Client: The target is a 4Fe-4S ferredoxin-type domain-containing protein.

Target sequence: MNKGQKVNIEKEKCKSCGYCIHFCNKGNLSLSKAVNTRGYLYIEFNDKENKCNSCALCALMCPEAAIEVYKEEKK

Starting binder sequence: SNLARLVVAMVESTSSMSRMIDALLIAARAGDVYAFIAAQAVIAHRPDGLAERYRRLHRRFVRENARRIRGVGSSPDADRDLRLRMAEFFRENQ

The predicted pose of the binder on its target:
Amino acid sequence: MNKGQKVNIEKEKCKSCGYCIHFCNKGNLSLSKAVNTRGYLYIEFNDKENKCNSCALCALMCPEAAIEVYKEEKK
Amino acid sequence: SNLARLVVAMVESTSSMSRMIDALLIAARAGDVYAFIAAQAVIAHRPDGLAERYRRLHRRFVRENARRIRGVGSSPDADRDLRLRMAEFFRENQ
């Protein structure tokens, strides 16, 4: 489960509501081009400029609780 | 953190929506976003109808407050007030 990134999205729980994209102030979240097994475009996290500050607003706003946020990257 | 473990244990030990919301309030008052989200995930992933009741309340909160969240939420400190509002909303509308 550990991805080493600050934000991990559980793809199979995502239902494409877009709340996390809308509220992320760093622009680090976007819709994937693929669907999960339930037919939903899931959310992907990309922080190549290291702008994420682990504020966890994306996780807070996710009604499916599909998002985990870590304060710092580990292992 | 110890607080995250405490509030998760509170949620796991009850089938009362009111007590689960109390756990969220404790985390919100402490200013511990990770404790709040940990408890939230346990509630949202329950194998019973309380999970769906919670997810419905959550969606309602976001829908009714989307402009406020977007217009104000830009700093980590603003999130503490938002979590308090969420938990109070859940208590008032459960």

Consultant: All structures and binding effects here are predicted by computation, and none comes from an experimental measurement.

Client: What does Y34A do in the binder's third helix?

Consultant: Predicted affinity decreases. Y34 hydrogen-bonds to the backbone of target S54 and rests against target V69 and K71, whereas alanine makes no lasting contact. A methyl group may simply offer too little here. The starting design remains the current lead.

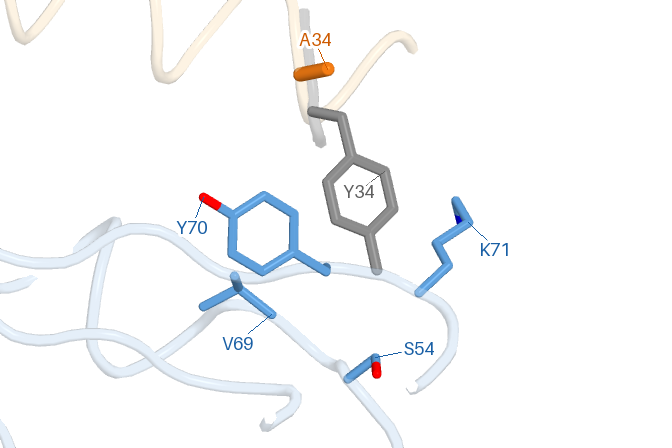
Y34A beside target S54, V69, Y70 and K71, with the old side chain gray, the new one orange and target residues blue. Throughout, dashed lines are the polar contacts of just the one model drawn; the discussion ignores those that don't recur across predictions.

Client: And A41R, on the same helix?

Consultant: Predicted affinity increases. Alanine only grazes target A65. Arginine forms salt bridges with target E10 and E68, hydrogen-bonds to the A65 backbone, and lies against A65 and E68. A long, positive side chain probably suits this spot because it reaches two acidic groups that alanine cannot. This variant becomes the current lead.

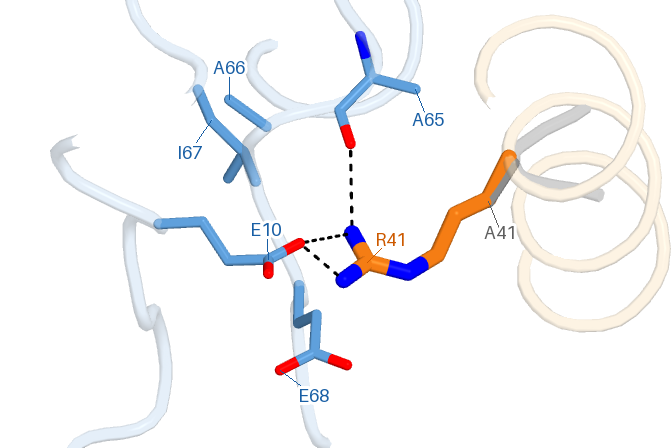
A41R with target E10, A65, A66, I67 and E68.

Client: What about H45F, one turn further along?

Consultant: Predicted affinity is far lower, and the variant has no reliable binding pose. H45 sits against target K13 and A65 and hydrogen-bonds to the backbone of E64 and A65. Phenylalanine keeps a ring but lacks the nitrogens for those bonds, a plausible cause of the drop. H45 stays.

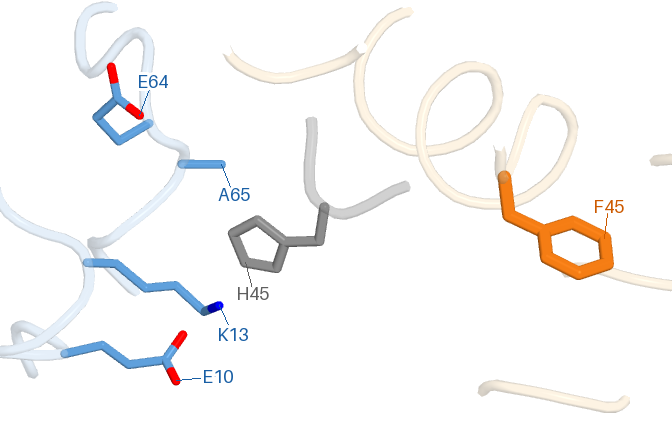
H45F laid onto the earlier design's pose, near target E10, K13, E64 and A65.

Client: How does Q40Y fare, also in helix 3?

Consultant: It lowers predicted affinity. Glutamine hydrogen-bonds to the backbone of target L60; tyrosine bonds to the backbone of target P63 instead and touches A65. Binder M86 also loses contact with target M61. The bulky ring may disturb the fit around L60 and M61 more than its new contacts repay, so the current lead keeps Q40.

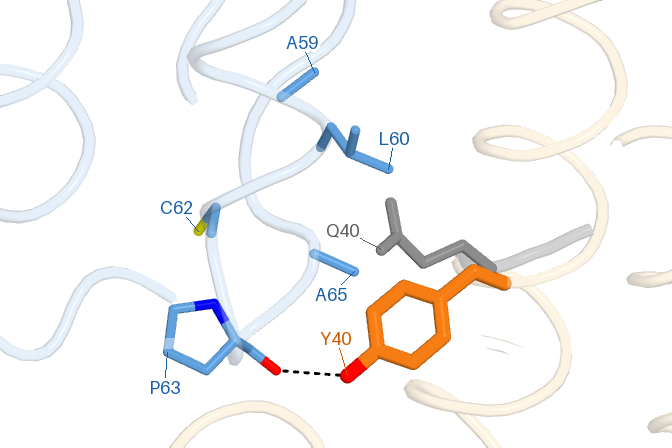
Q40Y among target A59, L60, C62, P63 and A65.

Client: Suppose V33F in helix 3 is combined with H58Y in helix 4?

Consultant: Predicted affinity decreases sharply. In the current lead, V33 touches target A56, while H58 hydrogen-bonds to the backbone of target L60 and fits against M61, C62 and P63. The variant cannot be placed on the target with confidence, so its contacts are unknown. Both edits add bulk and could cause crowding, but neither can be blamed alone. Neither is kept.

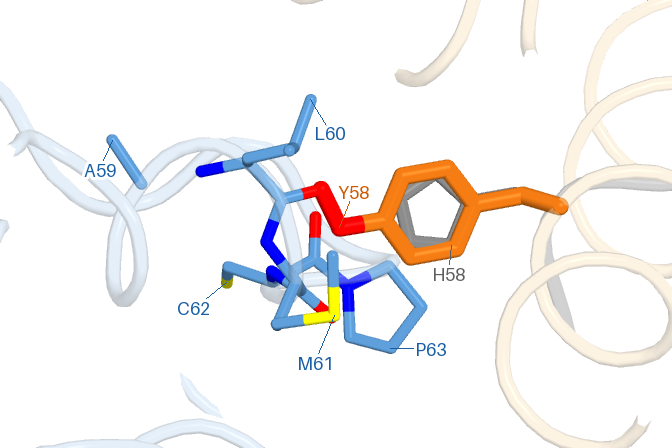
H58Y with target A59, L60, M61, C62 and P63.

Client: What happens with A66L in the binder's fourth helix?

Consultant: Predicted affinity is lower. Alanine just brushes target F23, while leucine contacts both H22 and F23, and binder V62 gains target M61. However, binder R55 loses its salt bridge to target E64, and binder R70 comes off F23. The local gain seems to cost more elsewhere, and alanine stays.

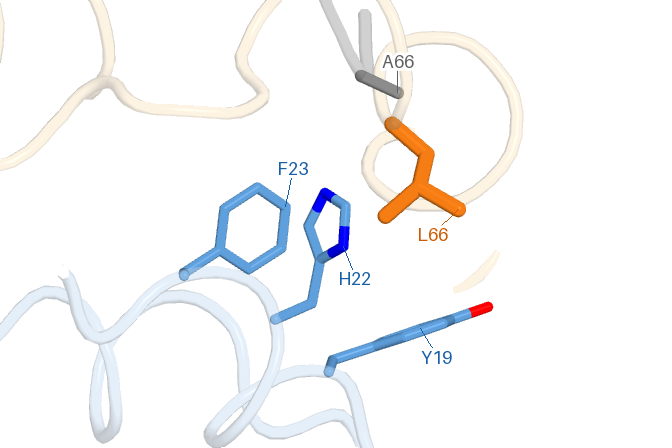
Binder edit A66L next to target Y19, H22 and F23.

Client: And R55M, earlier in that helix?

Consultant: There is a large decrease in predicted affinity. Arginine lies along target P63 and E64 and forms a salt bridge with E64; uncharged methionine retains only P63. Binder H58 also loses target C62 and P63, and binder V33 loses target A56. The missing charge and this wider loosening may both contribute. R55 is retained.

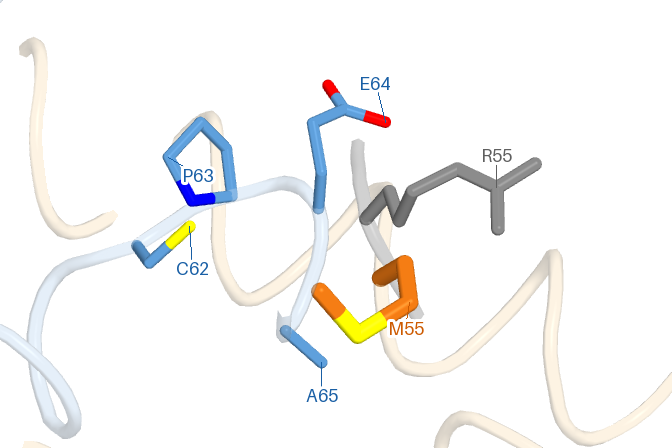
R55M beside target C62, P63, E64 and A65.

Client: What does L82V do in helix 5?

Consultant: Predicted affinity decreases. Leucine presses against target L60, but the shorter valine scarcely reaches L60 or M61. Contacts also disappear between binder V33 and target A56, binder R70 and target F23, and binder M86 and target M61. Leucine's reach probably helps seat the binder on this hydrophobic patch, and it stays.

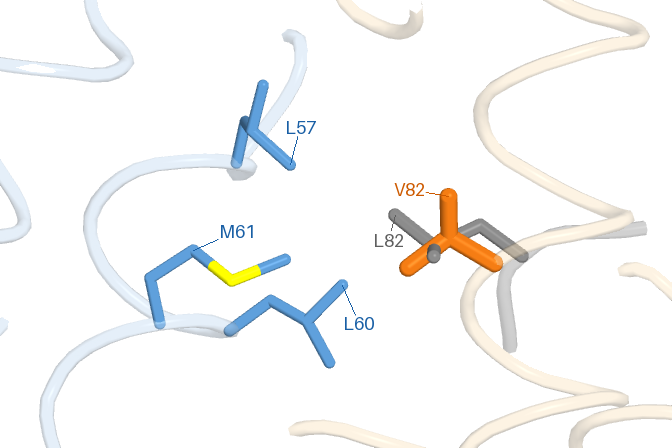
L82V facing target L57, L60 and M61.

Client: How about R41M together with R83K in helix 5?

Consultant: Predicted affinity is much lower, with no trustworthy pose for the complex. Methionine cannot reproduce the salt bridges from R41 to target E10 and E68, which makes it a reasonable suspect. Yet R83, which leans on target L60, changes too, so the effects cannot be separated. The current lead is unchanged.

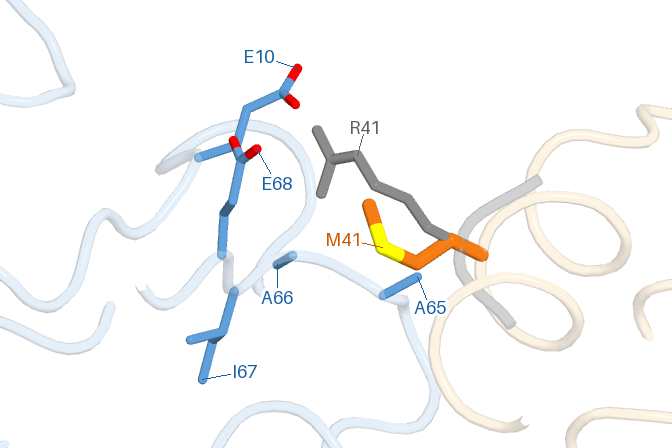
R41M with target E10, A65, A66, I67 and E68.

Client: What comes of D79M and R83M, both in helix 5?

Consultant: Predicted affinity is higher. D79 has no stable target contact, whereas M79 reaches target L57, and M83 keeps the contact arginine makes with target L60. Binder I69 also gains L57, and binder S74 hydrogen-bonds to target N53. Flexible, nonpolar side chains likely suit these two leucines better than charged ones do, though the credit belongs to the pair. Both edits join A41R in the current lead.

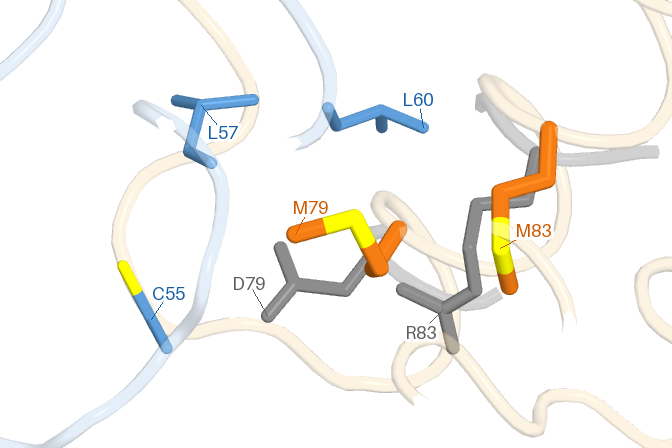
D79M and R83M near target C55, L57 and L60.

Client: What about R41K?

Consultant: Predicted affinity is about the same. Lysine preserves the salt bridges to target E10 and E68 and still touches A65, but gives up the backbone hydrogen bond and the packing against E68. That suggests a positive charge with enough reach matters more than arginine's particular shape. The current lead keeps R41.

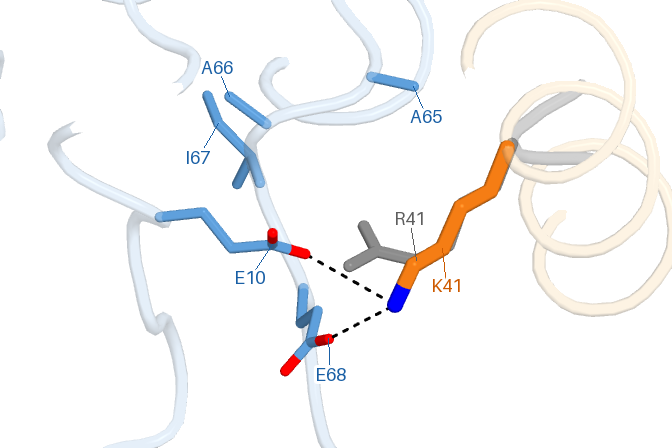
R41K alongside target E10, A65, A66, I67 and E68.

Client: And R55Q with G73A, in the loop after helix 4?

Consultant: Predicted affinity is essentially unchanged. Q55 loses the salt bridge and only skims target P63 and E64. Meanwhile, A73 settles against target C55 and L57, where glycine merely grazes target N25. Binder R70 loses its packing on target H22, and binder S74 its bond to target N53. The new loop contacts might offset the losses, or glutamine might be better tolerated than methionine at position 55. Neither edit is carried forward.

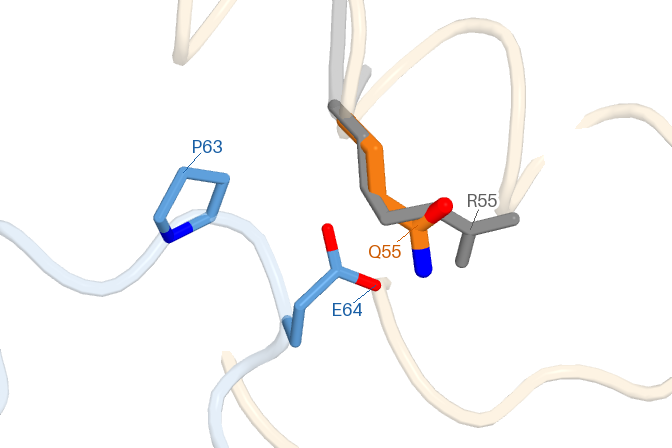
R55Q beside target P63 and E64.

Client: How does the binder respond to V33I plus A66D?

Consultant: Predicted affinity holds roughly steady. Isoleucine keeps valine's contact with target A56 and adds L60. Aspartate touches target F23, as alanine does in the current lead, and adds a hydrogen bond to target H22. Binder S74 loses its bond to target N53. The added contacts bring no net benefit, and the pair is set aside.

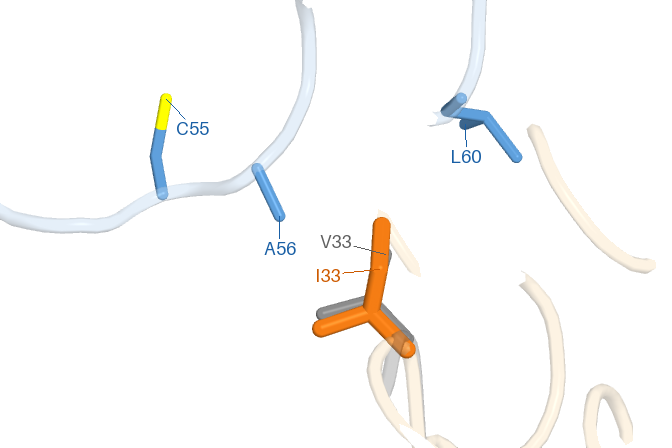
V33I near target C55, A56 and L60.

Client: What is the effect of V62F in helix 4?

Consultant: Predicted affinity decreases. Valine sits against target Y19 and F23; phenylalanine keeps Y19 but exchanges F23 for M61. Binder I69 loses target L57 and M61. Binder S74 trades its bond to target N53 for contact with C55, and binder Q40 gains a backbone bond to target A59. The larger ring may displace I69 from a useful hydrophobic fit. V62 stays.

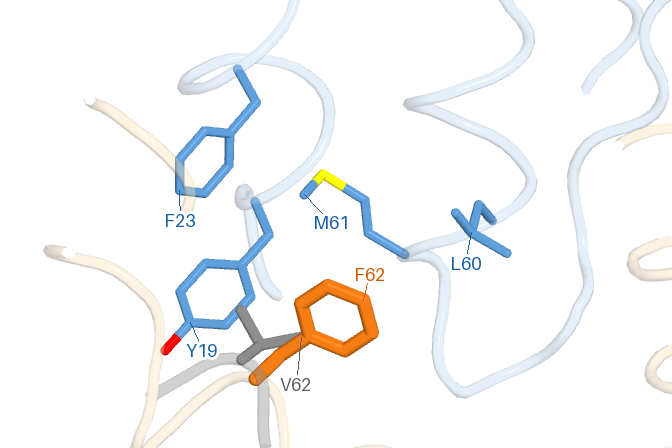
V62F among target Y19, F23, L60 and M61.

Client: Back in helix 3, what about Y34N?

Consultant: Predicted affinity hardly changes. Asparagine loses tyrosine's bond to target S54 and its contact with V69, and only brushes K71. Binder L82 also loses target L60. Tyrosine's contacts therefore appear dispensable in this lead, and they do not explain why alanine fares worse in the starting design. Y34 is retained.

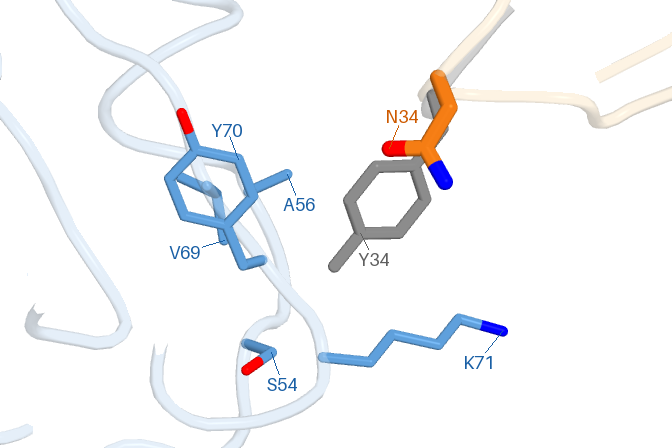
Y34N with target S54, A56, V69, Y70 and K71.

Client: And H45K combined with H58W?

Consultant: Predicted affinity is far lower. K45 makes only glancing contact with target K13 and lacks histidine's backbone bonds to E64 and A65. W58 preserves histidine's contacts with target L60 through P63 and adds Y19, while binder R55 loses its packing against target E64. Together with H45F, this points toward position 45, although tryptophan's share cannot be isolated. Both histidines stay.

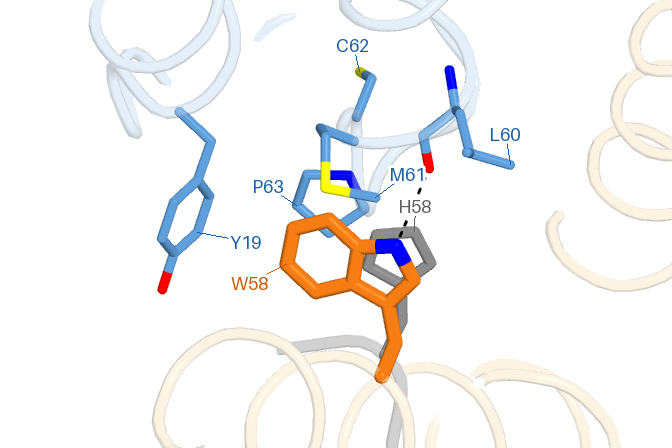
H58W beside target Y19, L60, M61, C62 and P63.

Client: Which design comes out best overall?

Consultant: The variant carrying A41R, D79M and R83M. Its predicted affinity is far higher than the starting design's, and its interface is modelled with confidence.

Final binder sequence: SNLARLVVAMVESTSSMSRMIDALLIAARAGDVYAFIAAQRVIAHRPDGLAERYRRLHRRFVRENARRIRGVGSSPDAMRDLMLRMAEFFRENQ

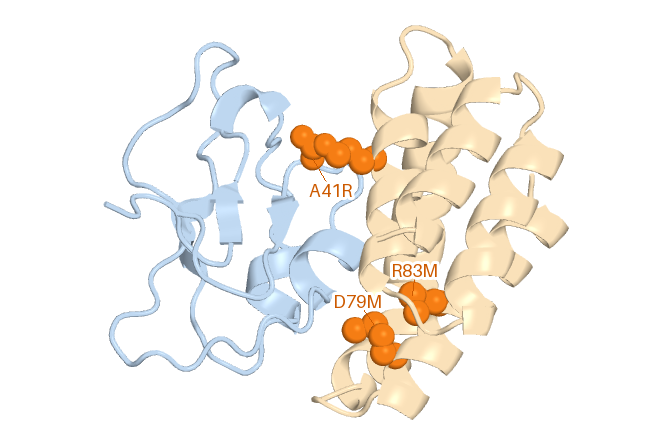
The whole final complex, with the target pale blue, the binder pale orange and side chains that differ from the start as orange spheres.

Client: So what does this target want from a binder?

Consultant: The predictions favor nonpolar cover for target L57, L60 and M61, supplied by binder F36, I37, I69, M79, L82, M83 and M86. Beside that patch, they favor polar side chains that bond to the target's backbone: Q40 and H58 to L60, and especially H45 to E64 and A65. Binder position 41 does best with arginine or lysine reaching target E10 and E68. Binder R55 and R59 pair with target E64, although Q55 is tolerated alongside A73. Near target Y19 and F23, the compact binder residues V62 and A66 fit well.

The predictions argue against replacing H45, putting methionine at 55, shortening L82, or trimming Y34 to alanine. They also disfavor large rings at 40 and 62 and leucine at 66, where new contacts come at the expense of existing ones.